Reshaping a nanobody against a bacterial nucleotidyltransferase domain

The surface this nanobody covers spans strands, helices and loops of a bacterial polymerase beta nucleotidyltransferase domain-containing protein. It combines aromatic and aliphatic side chains with a cluster of aspartates.

Target sequence: MTCKLSINEKNMIKKRIKDILSSEEEVQKIVVFGSFLESDMPNDIDIAVFQNSSNDYLPLSMKYRRLLRGLLPTIPYDIVPIHFYAKGSFLEHIKTGDIIFER

Starting nanobody: QLQLQESGPGLVKPSETLSLTCTVSGGSISSGGYFWGWIRQPPGKGLEWIGHILNGRKPYYNPSLENRVTISVDTSKNQFSLKLSSVTAADTAVYYCARSDPGRPSSGDDGYRGQGTLVTVSS

Predicted starting complex, target first:
Amino acid sequence: MTCKLSINEKNMIKKRIKDILSSEEEVQKIVVFGSFLESDMPNDIDIAVFQNSSNDYLPLSMKYRRLLRGLLPTIPYDIVPIHFYAKGSFLEHIKTGDIIFER
Amino acid sequence: QLQLQESGPGLVKPSETLSLTCTVSGGSISSGGYFWGWIRQPPGKGLEWIGHILNGRKPYYNPSLENRVTISVDTSKNQFSLKLSSVTAADTAVYYCARSDPGRPSSGDDGYRGQGTLVTVSS
Repeated sequence: MTCKLSINEKNMIKKRIKDILSSEEEVQKIVVFGSFLESDMPNDIDIAVFQNSSNDYLPLSMKYRRLLRGLLPTIPYDIVPIHFYAKGSFLEHIKTGDIIFER
Repeated sequence: QLQLQESGPGLVKPSETLSLTCTVSGGSISSGGYFWGWIRQPPGKGLEWIGHILNGRKPYYNPSLENRVTISVDTSKNQFSLKLSSVTAADTAVYYCARSDPGRPSSGDDGYRGQGTLVTVSS
């Protein structure tokens, strides 16, 4: 069992993700989704990062993960860079998420 | 040239489990940056997202189906699969496997989708 998170602890985690990632110029919107929103003991933190650069998925994923390294609780997190104009059915599960940043 | 091919039974009895496999050639499902998933189209209706797996590892499911659906990966065979339990006539549809690229702008699900396979739920 990783740990129980209060609402205040979750809000501090969201604010930290927002503060760190929104400083990158290409980042347009950040959405947290999945079990983090619904459980006191989430398995992980799912973070969708909508961005408008021409960079490929893996370099962006590595950059954002590097920026967050050591700055969040030890709960696992998944970072999903998404082009701002990307479309597709994969977005359906992100639509129910919590928008923590939007330019 | 990436190709996706659905396989599995075209007829499933009510209350049983629908089981399909997608075989991928011309690319690896372990490659980073892609969602590999299943969509369906019931007769006369629009496309419905079932679920997908990111980078061959983490599944995400349509909430309306999540208690009945499992998507799994066999990286050694470069295949991923769909199991949908407790089917009813409402699950009759053309089922497609597909790859989506979230890193690029597109006009919808990207252009890599199988030809589709009709699955009929009937006694």

Residues are numbered sequentially along each chain, not by an antibody scheme, and every replacement is in the binder. However plausible, the structures and binding effects here are computed, not measured.

1. Do P102I, S106F and D109L, all in CDR3, sacrifice binding strength? Yes, predicted strength falls sharply. In the starting binder, Pro102 rests against target Tyr57, Ile82 and Phe90, while Ser106 and Asp109 hydrogen-bond to the target's Lys87 backbone and Ser89, respectively. Hydrophobic side chains cannot make those bonds, which may contribute, but the variant has no reliable pose to inspect. The starting design stays.

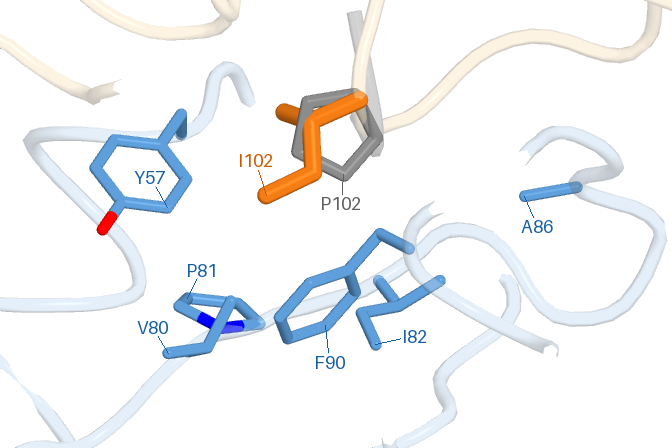
P102I, with the old side chain gray, the new one orange, and target residues including Tyr57, Ile82 and Phe90 blue. In every panel, a dashed line is a polar contact in that particular model; the discussion ignores those that don't recur across predictions.

2. Does a variant with Y60D in CDR2 and G108Y in CDR3 at least match the best design so far? No, it is predicted to fall far short. Binder Tyr60 lies against target Phe33, Asp46 and His93 and hydrogen-bonds to Asp46, whereas Gly108 only grazes the target. The new pose is uncertain, but an aspartate at 60 plausibly trades aromatic packing for charge repulsion.

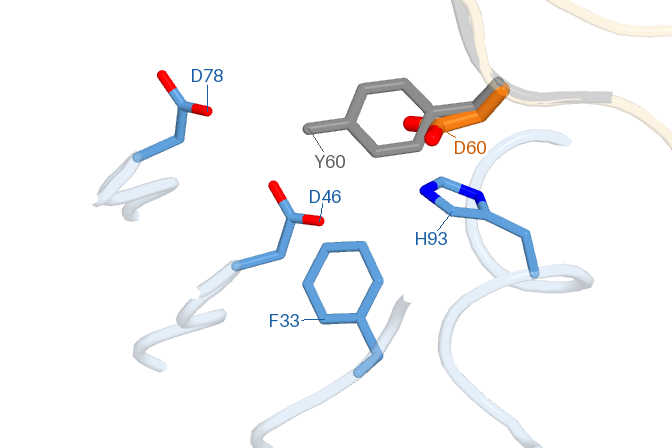
Y60D, laid onto the earlier pose, with target Phe33, Asp46, Asp78 and His93.

3. After H52V in CDR2 and R104I in CDR3, does binding go down? No, predicted binding stays about level. Valine keeps the histidine's contact with target Phe90, and binder position 104 hardly reaches the target with either side chain. Nearby contacts are exchanged without evident benefit, and neither replacement is kept.

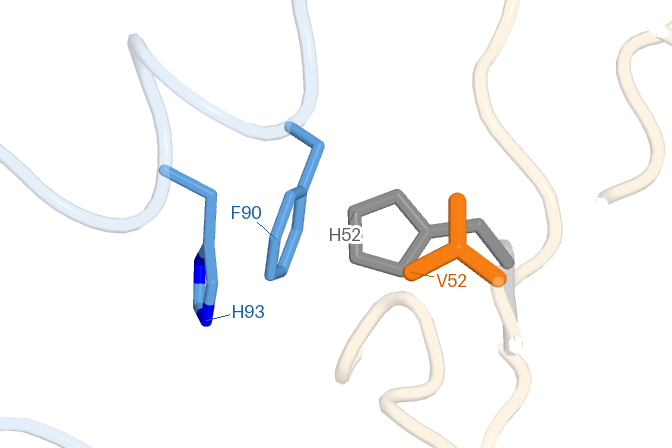
H52V with target Phe90 and His93.

4. Does the nanobody bind better with L54G in CDR2 and P102M in CDR3? No, the prediction is far worse. Binder Leu54 only brushes target Tyr57 and Val80, while Pro102 both packs and forms a backbone hydrogen bond with target His83. Adding glycine and removing proline might loosen both loops, though no dependable pose emerges to confirm this.

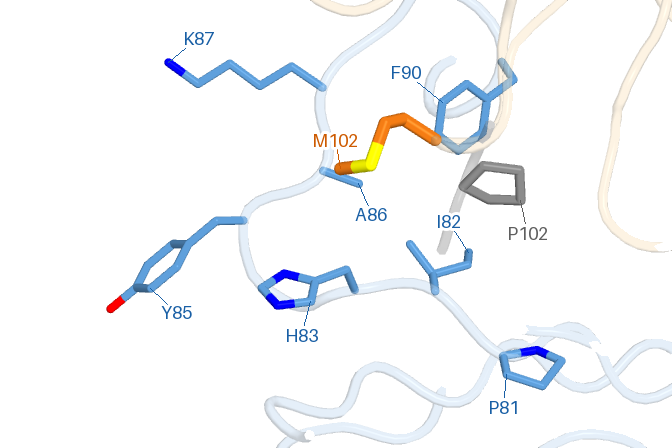
P102M, laid onto the earlier pose, with target Ile82, His83 and Phe90.

5. Do P102L and G111E in CDR3 damage binding? They don't; predicted binding improves. Leucine retains the proline's contacts with target Tyr57, Ile82 and His83, though not Phe90. Where glycine made no lasting contact, binder Glu111 hydrogen-bonds to both the backbone and side chain of target Ser89. That looks like a useful anchor, but the pose also shifts, bringing binder Phe35 onto target Ile94 and binder Ile39 onto target Phe90, so credit cannot be divided. Both replacements carry forward.

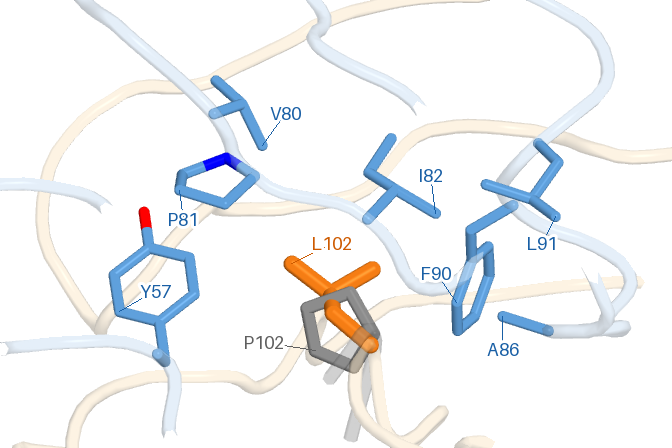
P102L with target Tyr57, Ile82 and Phe90.

6. What is the impact of G32Y in CDR1 with H52Y and G56N in CDR2? Positive, according to the prediction. Binder Tyr32 lies against target Tyr57 and Leu58, where glycine offered almost nothing. Binder Tyr52 keeps the contact with target Phe90 and adds packing and a hydrogen bond to His93. Position 56 makes no steady contact before or after, so the tyrosines are the likelier contributors. All three are kept.

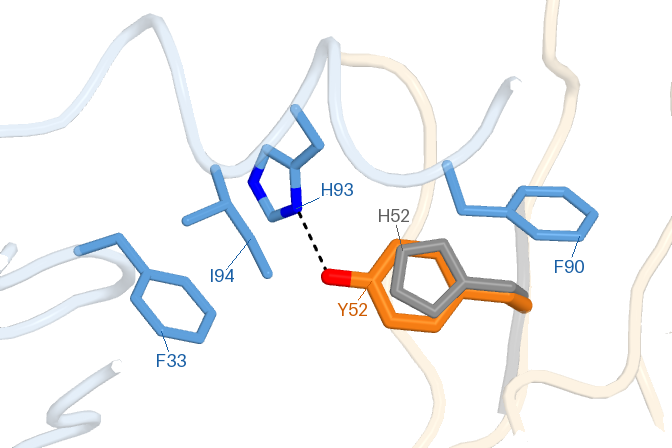
H52Y with target Phe33, Phe90, His93 and Ile94.

7. Do L54I in CDR2 and E111G in CDR3 sacrifice binding strength? Yes, the computed loss is large. Isoleucine touches target Val80 as leucine does, but glycine gives up the glutamate's contact with target Gly88 and its bonds to Ser89. Binder Asp110 also loses its bond to the target's Lys87 backbone. This supports an anchoring role for Glu111, although L54I may share the cost.

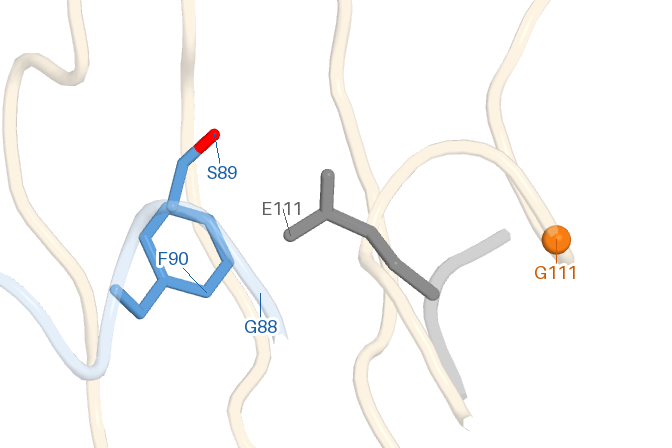
E111G with target Gly88, Ser89 and Phe90.

8. With Y32F and G33A in CDR1, is the variant at least as good as the best design so far? No, it falls short in the prediction. Binder Ala33 meets target Tyr57 more fully than glycine does, but Phe32 loses the tyrosine's hold on target Tyr57 and Leu58. A methyl group probably cannot make up for a disengaged ring.

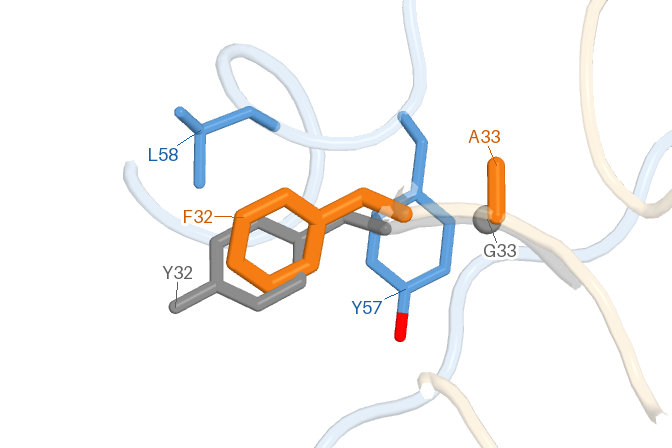
Y32F and G33A with target Tyr57 and Leu58.

9. After F35P in CDR1 and R104H in CDR3, does binding go down? Yes, predicted binding drops steeply. Binder Phe35 nestles against target Phe90, Leu91 and Ile94, while Arg104 merely skims target His83. The variant cannot be placed with confidence, but proline removes an aromatic ring from a hydrophobic patch and may distort the backbone too.

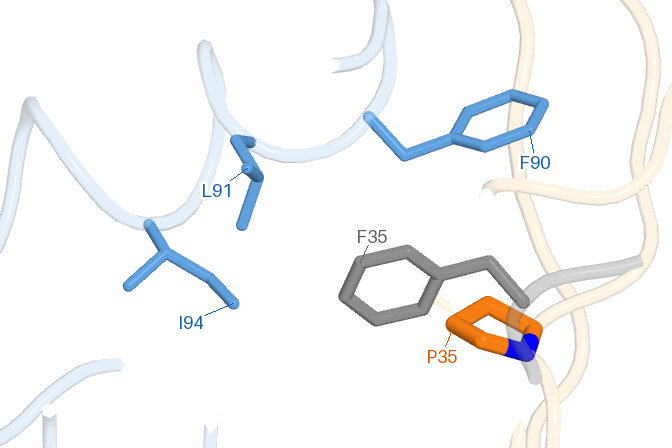
F35P, laid onto the earlier pose, with target Phe90, Leu91 and Ile94.

10. Does the nanobody bind better with Y52R in CDR2 and L102V in CDR3? No, it is predicted to bind worse. Arginine still touches target Phe90 but loses the tyrosine's packing and hydrogen bond with His93. The shorter valine keeps target Ile82 and gains Ala86, yet no longer reaches Tyr57. Either loss could explain the result.

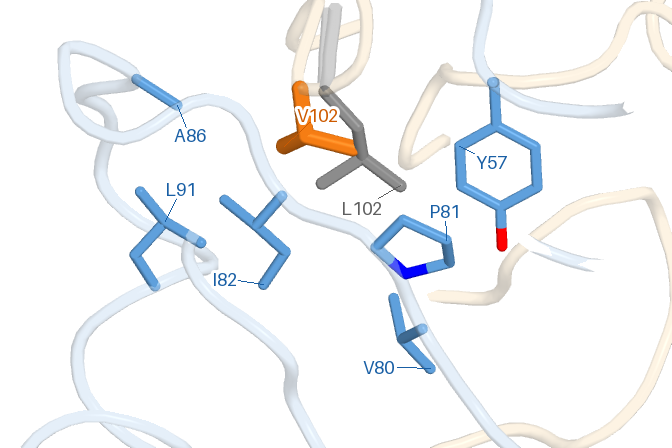
L102V with target Tyr57, Ile82 and Ala86.

11. Do N55H in CDR2 and G103S in CDR3 damage binding? They don't; modelled binding improves. Histidine gives up the asparagine's packing and hydrogen bond with target Tyr57. Serine, replacing a glycine that scarcely meets the target, bonds to the backbone of that same tyrosine. The new bond may be worth more than the old one, though this step isolates neither replacement. Both carry forward.

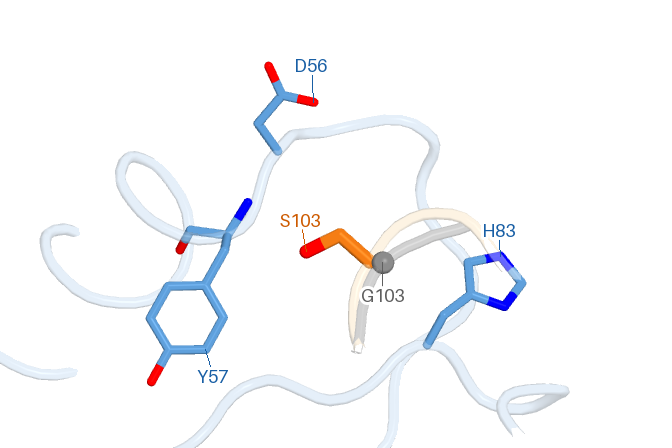
G103S with target Asp56, Tyr57 and His83.

12. How would you describe the impact of F35Y in CDR1 with K58E and Y60Q in CDR2? Strongly negative, by prediction. Binder Tyr35 keeps target Phe90 but loses Val80 and Ile94. Glutamate breaks the lysine's salt bridges to target Asp44 and Asp46, and glutamine retains only target His93 among the former partners of Tyr60. Hydrophobic fit and charge pairing probably suffer together.

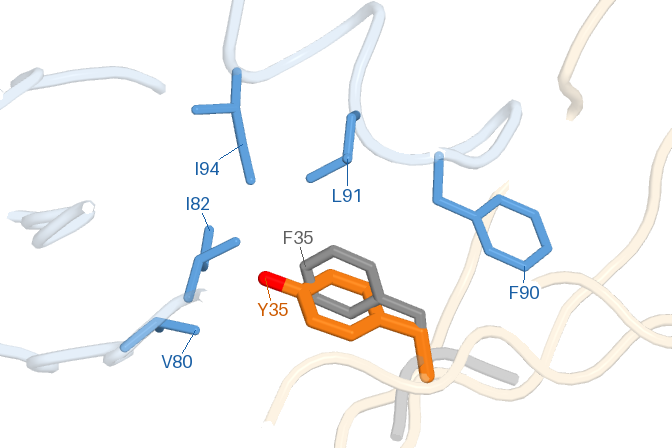
F35Y with target Val80, Phe90 and Ile94.

13. Do G33Y in CDR1 and Y52F in CDR2 sacrifice binding strength? Yes, a great deal of predicted strength is lost. Binder Tyr33 gains packing against target Tyr57, but binder Leu54 leaves target Val80. Phenylalanine at 52 still touches target Phe90 and His93 but lacks the hydroxyl to bond with the latter. The missing bond, crowding at 33, or both may be responsible.

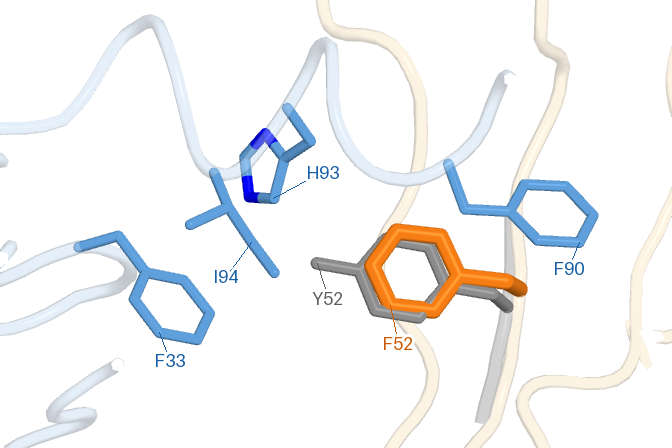
Y52F with target Phe90 and His93.

14. Does a variant with Y52H and K58R in CDR2 clear the bar set by the best design so far? No, its computed binding is weaker. Arginine preserves the salt bridges to target Asp44 and Asp46, whereas histidine keeps target Phe90 but loses His93. That makes position 52 the likelier cause, in keeping with steps 6, 10 and 13.

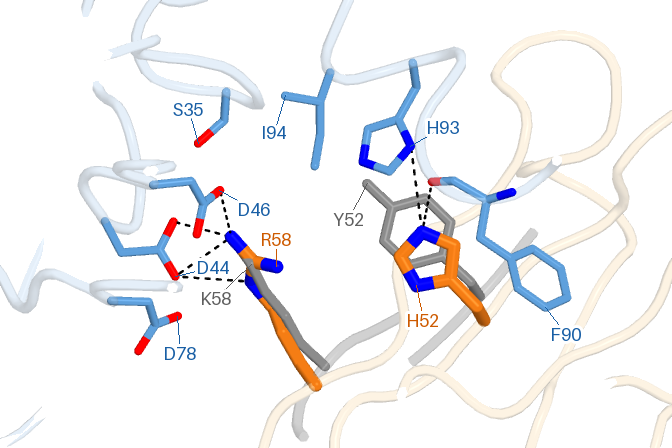
K58R and Y52H with target Asp44, Asp46, Phe90 and His93.

15. After G33W and G37M in CDR1, does binding go down? Yes, it is expected to go down greatly. The two binder glycines lie just within reach of target Tyr57 and Phe90, respectively. Large side chains may crowd the interface or disturb the nanobody's fold, but without a trustworthy pose the contacts cannot settle this.

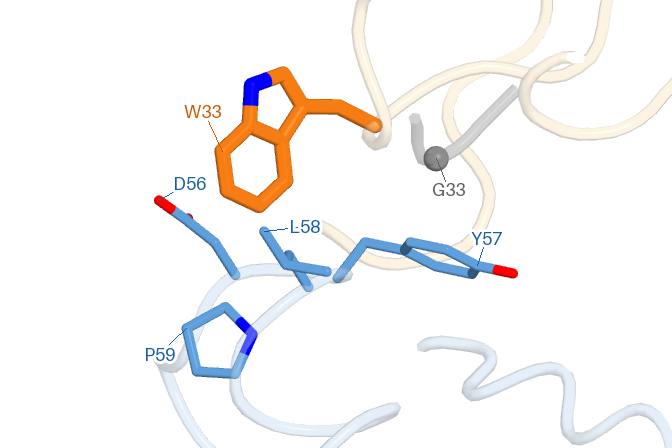
G33W with target Asp56, Tyr57, Leu58 and Pro59.

16. Does the nanobody bind better with F35R in CDR1 and R104Y in CDR3? No, predicted binding is much worse. Arginine at 35 touches target Phe90 and Leu91 and bonds to the Phe90 backbone, but loses Val80 and Ile94. Tyrosine at 104 exchanges a salt bridge with target Asp56 for contact with Ser54, and binder Tyr32 slips off target Tyr57. Placing a charge among hydrophobic residues probably adds to these costs.

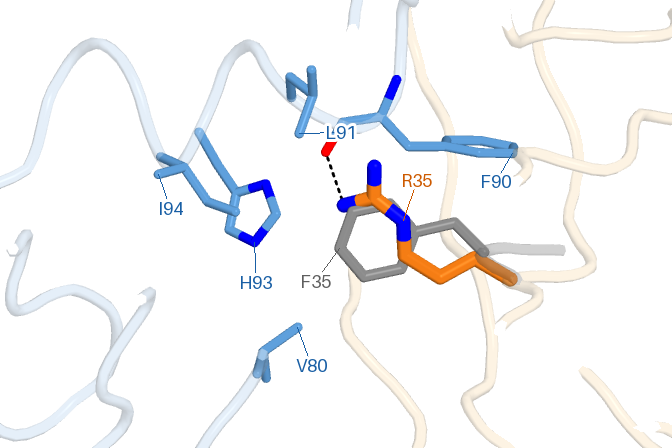
F35R with target Val80, Phe90, Leu91 and Ile94.

The best design overall comes from step 11 and carries G32Y, H52Y, N55H, G56N, P102L, G103S and G111E. It is predicted to bind far better than the start, with a confidently modelled interface.

Final nanobody: QLQLQESGPGLVKPSETLSLTCTVSGGSISSYGYFWGWIRQPPGKGLEWIGYILHNRKPYYNPSLENRVTISVDTSKNQFSLKLSSVTAADTAVYYCARSDLSRPSSGDDEYRGQGTLVTVSS

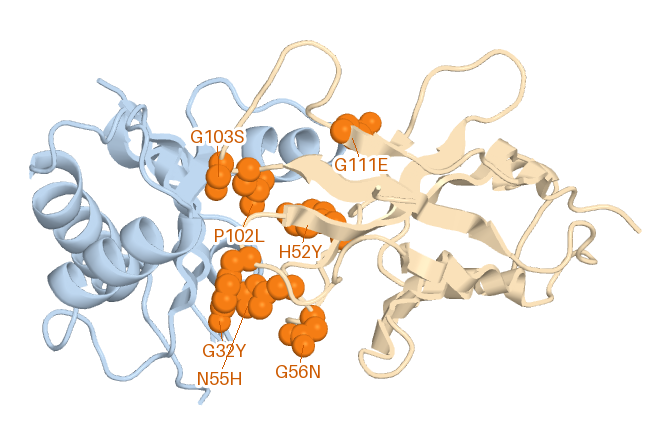
The whole final complex, with the target pale blue, the binder pale orange, and side chains that differ from the start as orange spheres.

Since every step combines replacements, what this target wants at any one position is an inference. The predictions favor aromatic cover around target Phe90: phenylalanine at binder position 35, and tyrosine at 52, which also bonds to target His93. Beside target Asp44 and Asp46, they favor a positive charge at binder position 58 and tyrosine at 60. Around target Tyr57, they favor binder Tyr32 and Leu102 for packing and Ser103 for a hydrogen bond, while glutamate at 111 suits target Ser89. They argue against acidic residues facing the aspartate cluster, proline or polar groups at binder position 35, bulky replacements for binder Gly33 and Gly37, and giving up the hydrogen bonds to target Ser89 and His93.